# A nanobody against an Hsp20 family protein

The target is an Hsp20/alpha crystallin family protein from a Lentisphaerota bacterium, a member of the small heat shock protein family. The binding site combines several β-strands with a neighboring loop, and mixes hydrophobic and charged side chains. All structures and outcomes here are computed, and none has been checked by experiment.

Target sequence: MRFIMTDSANKITSNQSAIENIEIMPPVDILEDNEAFTMHFEVPGSNASSVKLEVENGILSLECASTLRRGKRPVLFKRIFRLSRAVDVNKITAKSADGVLTLVLPKAEHVKPIKIAVS

Starting nanobody: QVQLQESGGGLVQPGGSLRLSCAASGSISNLESIGWYRQDPGKGRELVALIFSDGILLYAGSVKGRFTISRDNAKNTVYLEMSSLKPEDTAVYYCNASVRIGRYRLQSFWGQGTQVTVSS

In silico complex, binder last:
Amino acid sequence: MRFIMTDSANKITSNQSAIENIEIMPPVDILEDNEAFTMHFEVPGSNASSVKLEVENGILSLECASTLRRGKRPVLFKRIFRLSRAVDVNKITAKSADGVLTLVLPKAEHVKPIKIAVS
Amino acid sequence: QVQLQESGGGLVQPGGSLRLSCAASGSISNLESIGWYRQDPGKGRELVALIFSDGILLYAGSVKGRFTISRDNAKNTVYLEMSSLKPEDTAVYYCNASVRIGRYRLQSFWGQGTQVTVSS
Repeated sequence: MRFIMTDSANKITSNQSAIENIEIMPPVDILEDNEAFTMHFEVPGSNASSVKLEVENGILSLECASTLRRGKRPVLFKRIFRLSRAVDVNKITAKSADGVLTLVLPKAEHVKPIKIAVS
Repeated sequence: QVQLQESGGGLVQPGGSLRLSCAASGSISNLESIGWYRQDPGKGRELVALIFSDGILLYAGSVKGRFTISRDNAKNTVYLEMSSLKPEDTAVYYCNASVRIGRYRLQSFWGQGTQVTVSS
């Protein structure tokens, strides 16, 4: 960590004027069963408070700040992904642990297998 | 591995047109998305346009109606037709592909970029 200094007037720092993020599109593992899709994003140095997740019109948008640096440049994870129409977007859950962001994307009830009873 | 090579950038006057090309090679049979991002110096990289594997197109609001993304599967090439160019379209344009590697993994690849400059 570099020196931390408090400047009062003007609030101009070299970090904001001279240093831009290194933007990385994180890799993701996508698993599927009859109930849900599960996504595991590799986002080292992130935590739940640094994650911004949005779904609009079937498009998932991820933005996630990281404590990682490349030189002086902070890492920012960004990803856009088109969700299957089978996903119930109102039931998506997310958790962050150990540098992995895990999304569970439950399938809508009408797309799951229907068991037909035979008598 | 996936290799992406952009071309077609250059200097153009406001109101002009350009066509960018992105030639894709390597292991691209499981392409999930391919398209274009752009970056001004000192700013973040923003989405311009994407084609998803289901054929759905996505455009940034700032370019909708002026830019058209298309794909020639026979040539493994993606195009960005840019018209009515404005000074704010000045940026390095990057091709990006998201490809399924193996059974579960989705991984992205970037080209090296092509400069577009719009000025009089």

Numbering runs sequentially along each chain and follows no antibody scheme. Mutations are always in the nanobody, and the residues they contact belong to the target. Each mutant is built on, and compared with, the current lead, which at first is the starting nanobody.

## CDR3 and the strands it meets

The first mutant combines Ser98→Leu and Leu106→Phe. Ser98 hydrogen-bonds to the target's Arg79, while Leu106 pairs its backbone with Val28 and nestles against Val28, Ile30 and Phe81. The pair is predicted to reduce affinity sharply, and no reliable complex emerges. Leucine's side chain cannot hydrogen-bond to Arg79, which may contribute.

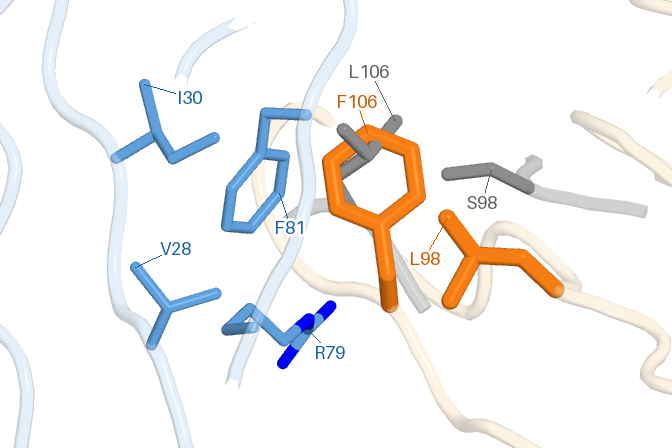
Leu106→Phe and Ser98→Leu near Val28, Ile30, Arg79 and Phe81, with old side chains gray, new ones orange and target residues blue. Each close-up shows one of several predicted models, with close polar atoms joined by dashes; the text goes by what most predictions agree on, which may be fewer bonds.

Next come Glu32→Ile, Phe52→Glu and Leu106→Trp. Glu32, in CDR1, has no lasting contact, Phe52 lies against the target's Ile59 and Arg82, and Leu106 occupies the hydrophobic patch around Ile30. According to the prediction, this nanobody holds the target far less well. Its placement is uncertain, though a charge beside Ile59 is one plausible cost.

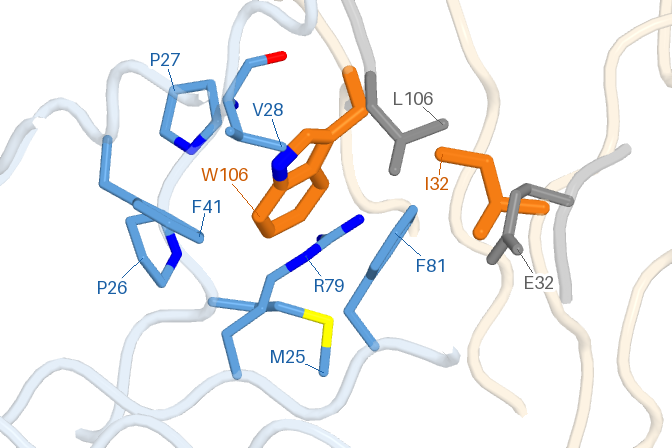
Leu106→Trp and Glu32→Ile overlaid on the lead's pose, near the target's Val28, Arg79 and Phe81.

Asn96→Val, Tyr104→Pro and Ser108→Arg alter two neighbors of the target's Met25, plus a tyrosine that touches Leu31 and pairs its backbone with Ile30. The mutant shows about the same predicted binding and is not kept. It docks differently: Val96 and Pro104 make no lasting contact, while Arg108 forms a salt bridge with Glu42 and a hydrogen bond to the backbone of the target's Asp98. These new contacts may offset the lost ones.

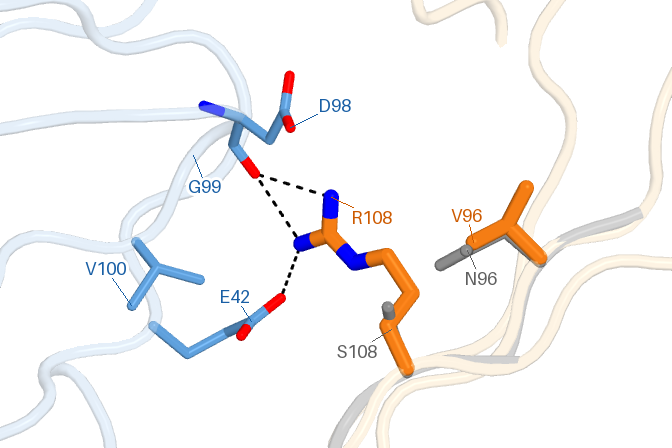
Ser108→Arg and Asn96→Val, with the old binder overlaid on the new pose, near the target's Glu42, Asp98, Gly99 and Val100.

Leu58→Ile and Ser108→Leu change a residue that grazes the target's Ile59 and Ile80 and another that rests on Met25. In modelled binding, this mutant falls far behind the current lead, with no dependable docking. Leucine may be too bulky beside Met25, but the two mutations cannot be separated.

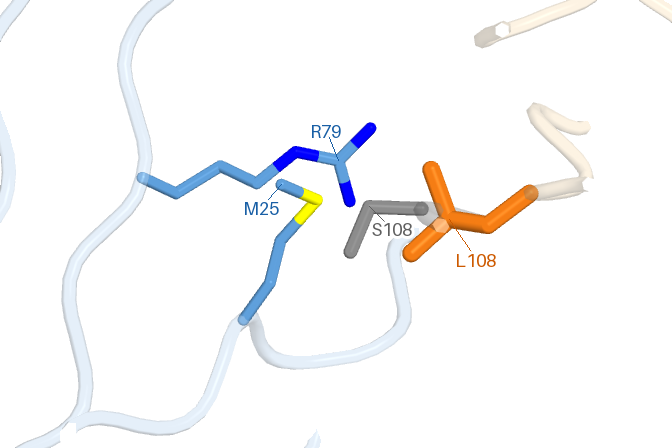
Ser108→Leu beside the target's Met25 and Arg79.

Arg100→Lys replaces a residue that only brushes the target's Ile30, and Leu106→Ala shortens the side chain against Val28, Ile30 and Phe81. The computed verdict is a large loss of affinity. The complex is unresolved, but alanine would plausibly leave that hydrophobic patch underfilled.

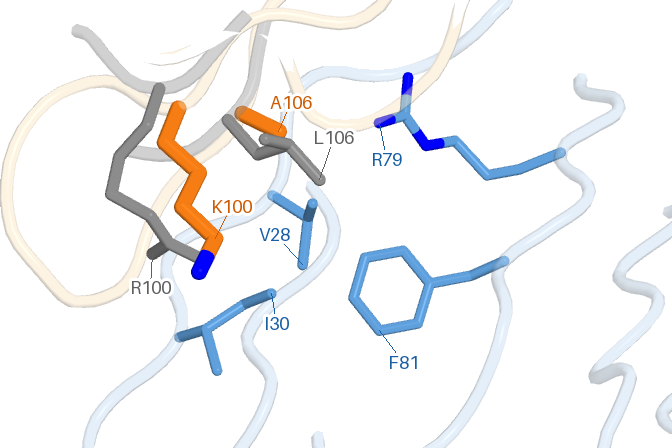
Leu106→Ala and Arg100→Lys overlaid on the lead's pose, near the target's Val28, Ile30, Arg79 and Phe81.

Ile56→Tyr, Arg105→Tyr and Ser108→Val come together. Ile56 leans on the target's Arg82 and Ser108 on Met25, while Arg105 lies against Pro27 and forms salt bridges with Asp29 and Glu42. The prediction is a much weaker hold, without a trustworthy binding mode. Removing the positive charge from that acidic pair is a likely contributor.

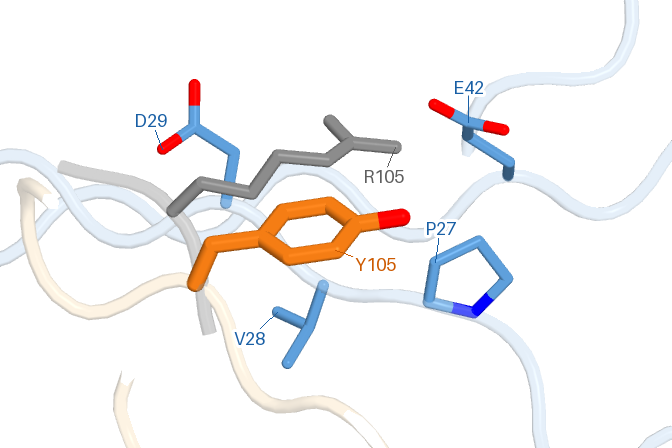
Arg105→Tyr near the target's Pro27, Val28, Asp29 and Glu42.

Glu32→Phe and Leu106→Tyr put aromatic rings at a position with no stable contact and at the one facing the target's Val28, Ile30 and Phe81. This mutant shows far poorer predicted binding. It cannot be placed with confidence, so there are no contacts to say which ring is responsible.

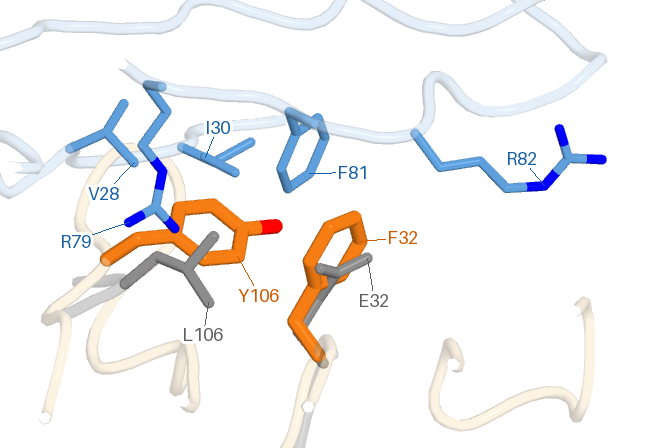
Leu106→Tyr and Glu32→Phe overlaid on the lead's pose, near the target's Val28, Ile30, Phe81 and Arg82.

Ser98→Val, Tyr104→Phe and Leu106→Arg change the partners of the target's Arg79, Leu31 and hydrophobic patch, respectively. The mutant is expected to bind far less well than the current lead, and no convincing complex forms. Arginine would bring a positive charge onto a greasy surface near Arg79, probably a poor match.

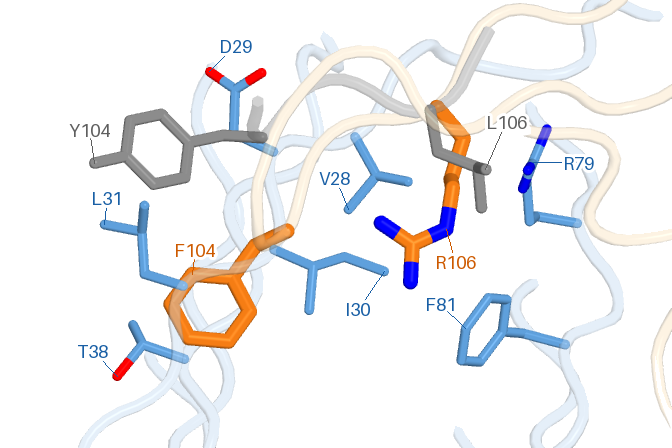
Leu106→Arg and Tyr104→Phe overlaid on the lead's pose, near the target's Val28, Ile30, Leu31, Arg79 and Phe81.

## Around Arg79

Ile56→Val, Ser98→Asp and Ser108→Ala alter residues touching the target's Arg82, Arg79 and Met25, respectively. The set is predicted to enhance affinity and becomes the current lead. Val56 and Ala108 keep their partners, and Asp98 turns the hydrogen bond with Arg79 into a salt bridge, although the nanobody's Asn96 loses contact with Met25. Charge pairing is an appealing explanation, but no mutation is tested alone.

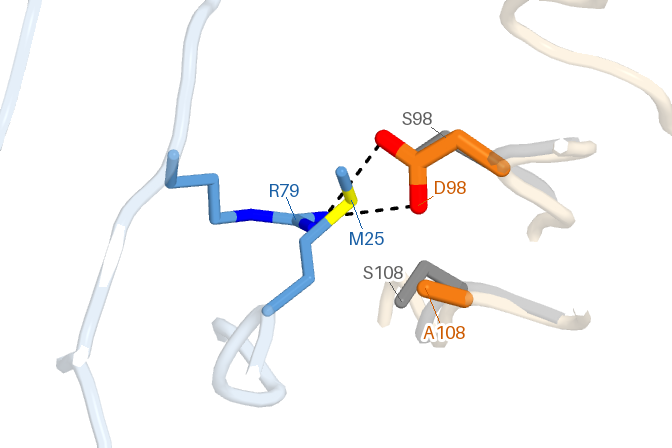
Ser108→Ala and Ser98→Asp beside the target's Met25 and Arg79.

Leu106→Tyr now comes with Gln107→Glu. The leucine sits in the target's hydrophobic patch, and the glutamine just reaches Arg79. According to the prediction, the nanobody holds the target better, and both mutations carry forward. Tyr106 keeps leucine's contacts and adds a hydrogen bond to Arg79 involving the backbone. Glu107 skims Pro27 and Arg79, and Asn96 regains Met25. The added bond may help. Since the same tyrosine fared badly alongside Phe32 in the starting design, its context evidently matters.

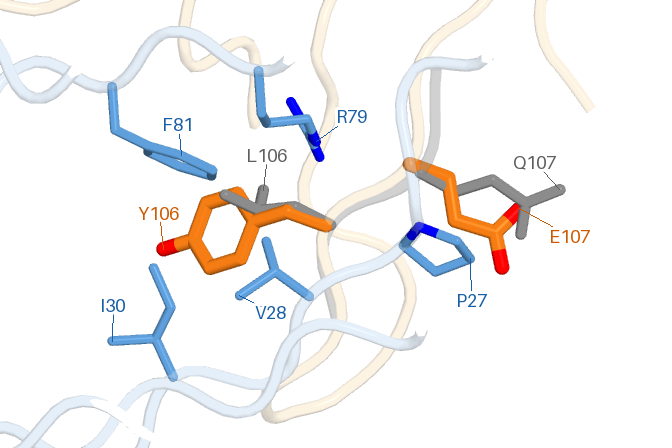
Leu106→Tyr and Gln107→Glu near the target's Pro27, Val28, Ile30, Arg79 and Phe81.

Asn96→Asp and Tyr106→Pro change a contact with the target's Met25 and the residue hydrogen-bonded to Val28 and Arg79. The mutant shows much poorer computed binding. The nanobody shifts, bringing its Leu58 onto Ile80 and its Arg105 off Pro27, and Asp96 only grazes Met25. Pro106 still touches the hydrophobic patch but loses the hydrogen bonds. Proline has no backbone NH to donate, which probably disrupts strand pairing.

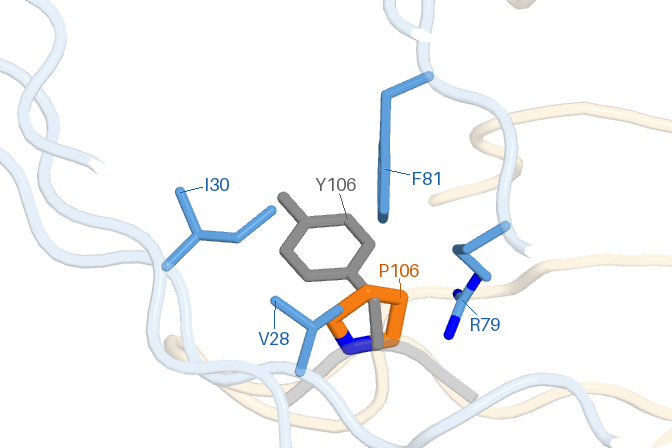
Tyr106→Pro among the target's Val28, Ile30, Arg79 and Phe81.

Leu58→His and Asp98→Glu modify a contact with the target's Ile59 and the salt bridge to Arg79. This mutant trails the current lead badly in predicted binding. Both contacts survive and the nanobody's Leu47 reaches Ile80, but the pose moves, Asn96 leaves Met25, and Tyr106 loses its hydrogen bonds to Val28 and Arg79. The longer glutamate may keep its salt bridge at the expense of neighboring contacts.

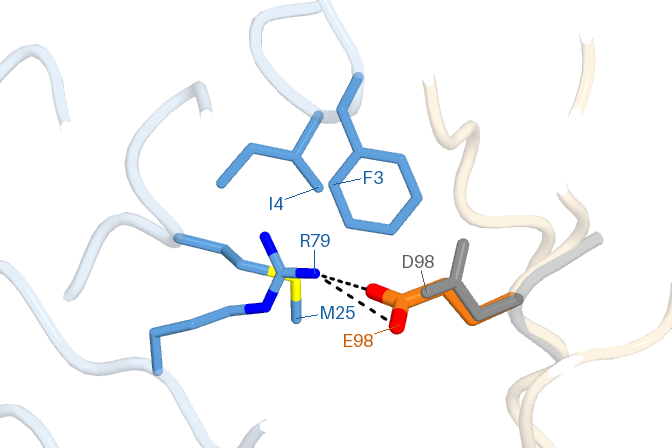
Asp98→Glu, with the old binder overlaid on the new pose, near the target's Phe3, Ile4, Met25 and Arg79.

## CDR2 and the flanks of the CDR3 strand

Asp54→Leu, Leu58→Trp and Tyr104→Arg replace the salt bridge partner of the target's Arg82, a contact with Ile59, and the ring against Leu31. The computed outcome is a steep drop in affinity, with no reliable docking. Leaving Arg82 without its countercharge could matter, as could either of the other changes.

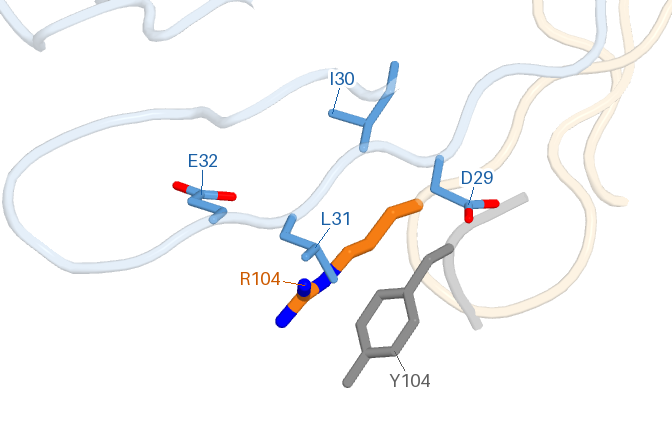
Tyr104→Arg overlaid on the lead's pose, near the target's Asp29, Ile30, Leu31 and Glu32.

Tyr104→Phe, Arg105→Leu and Glu107→Leu affect the contacts with the target's Ile30 and Leu31, the salt bridges to Asp29 and Glu42, and a light touch on Pro27 and Arg79. The prediction is a weaker hold. In a shifted pose, Phe104 keeps tyrosine's contacts, Leu107 settles against Pro27, and the Tyr106 ring leaves Val28. Leu105 only skims the surface, so the missing salt bridges are the likeliest cause.

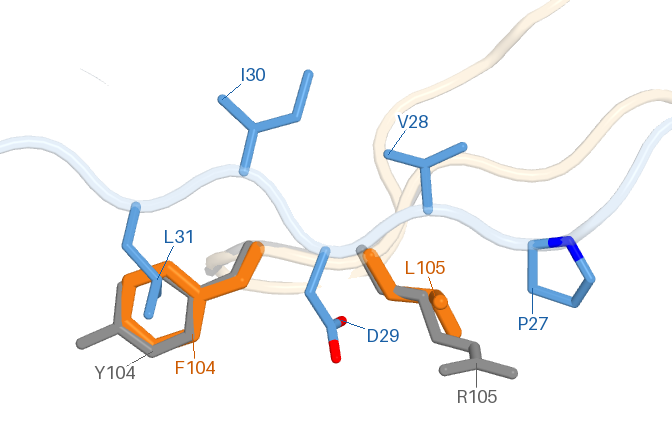
Tyr104→Phe and Arg105→Leu, with the old binder overlaid on the new pose, along the target's Pro27 to Leu31.

Phe52→Gly and Leu58→Val shrink two CDR2 residues. In the current lead, Phe52 covers the target's Ile59, Ile80 and Arg82, and Leu58 meets Ile59. The mutant shows poorer modelled binding. Gly52 makes no lasting contact, Val58 hardly reaches Ile59 and Arg82, and the pose shifts, costing Tyr106 its bond to Arg79. Lost hydrophobic coverage probably accounts for the decline.

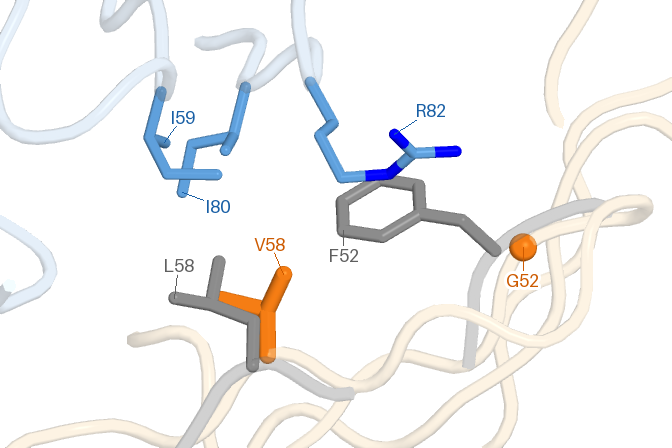
Phe52→Gly and Leu58→Val near the target's Ile59, Ile80 and Arg82.

Val56→Thr and Asp98→Glu change residues that meet the target's Arg82 and Arg79. The mutant is predicted to bind less well than the current lead. Yet Thr56 adds a hydrogen bond to Arg82, Glu98 keeps the salt bridge and touches Phe81, and the nanobody's Leu47 reaches Ile80. These contacts do not explain the loss, though both mutants carrying Glu98 fare worse.

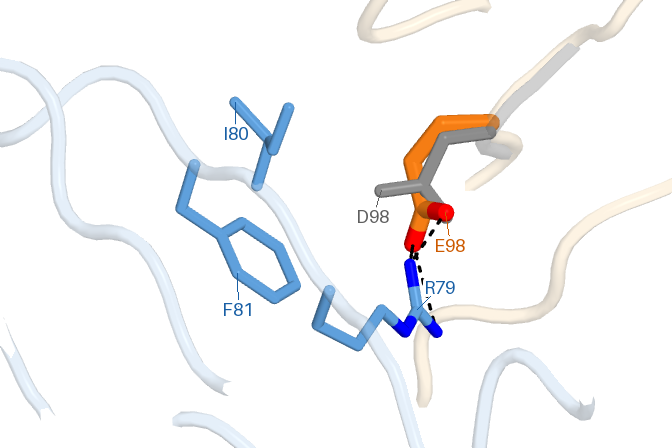
Asp98→Glu near the target's Arg79, Ile80 and Phe81.

Leu58→Ile and Tyr104→Trp alter the residues against the target's Ile59 and Leu31. The pair is computed to be roughly neutral for affinity, and the lead stays. Ile58 meets Phe3 instead, Trp104 keeps the Ile30 backbone pairing while covering Asp29 and Leu31, and the Tyr106 ring leaves Val28. Position 104 seems to tolerate a larger ring without clear benefit.

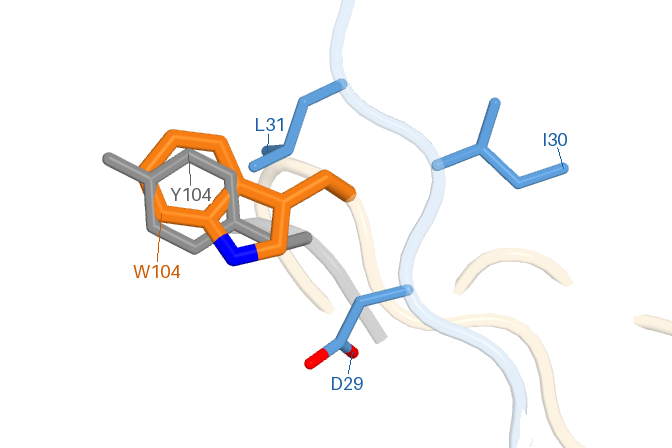
Tyr104→Trp beside the target's Asp29, Ile30 and Leu31.

Glu32→Asp shortens a residue that, in the current lead, rests on the target's Phe81, while Glu107→Leu replaces one that skims Pro27 and Arg79. According to the prediction, the nanobody holds the target better, and both mutations are kept. Asp32 only brushes Phe81, the Tyr106 ring leaves Val28, and Leu107 lies against Pro27. A nonpolar side chain on proline's ring plausibly helps, although Asp32 may share the credit.

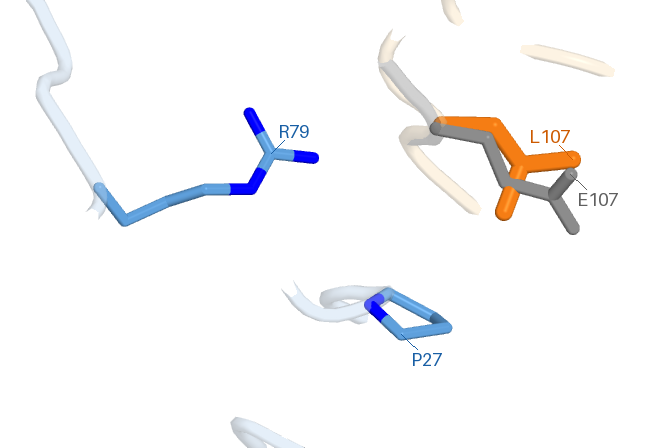
Glu107→Leu near the target's Pro27 and Arg79.

## The whole interface

The best design carries Asp32, Val56, Asp98, Tyr106, Leu107 and Ala108. Its predicted binding is far better than that of the starting nanobody, and its interface is modelled with confidence.

Final nanobody: QVQLQESGGGLVQPGGSLRLSCAASGSISNLDSIGWYRQDPGKGRELVALIFSDGVLLYAGSVKGRFTISRDNAKNTVYLEMSSLKPEDTAVYYCNADVRIGRYRYLAFWGQGTQVTVSS

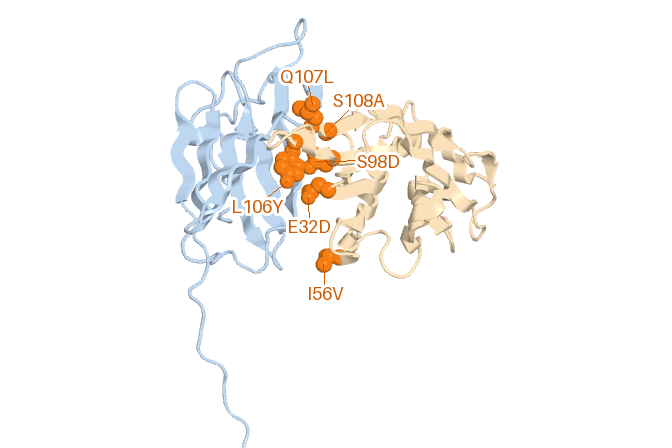
The final complex, with the target pale blue, the nanobody pale orange and side chains that differ from the start as orange spheres.

The predictions favor a CDR3 that pairs like a β-strand with the target, through backbone bonds from position 104 to Ile30 and from 106 to Val28. They favor a ring at 104 over Leu31, a substantial side chain such as tyrosine at 106 against Ile30 and Phe81, and leucine at 107 on Pro27. Small alanine at 108 joins the nanobody's Tyr37, Asn96 and Trp110 around the target's Met25, while the framework's Arg45 hydrogen-bonds to Glu23 and Lys78.

Complementary charges surround this core: Arg105 for the target's Asp29 and Glu42, Asp98 for Arg79, and Asp54 for Arg82. In CDR2, the preferred design keeps Phe52 over Ile59 and Ile80, with a compact valine at 56 against Arg82.

Although these lessons come from combined mutations, the predictions argue against removing those charges, lengthening Asp98, stripping the ring from 52, or putting proline, alanine or arginine at 106.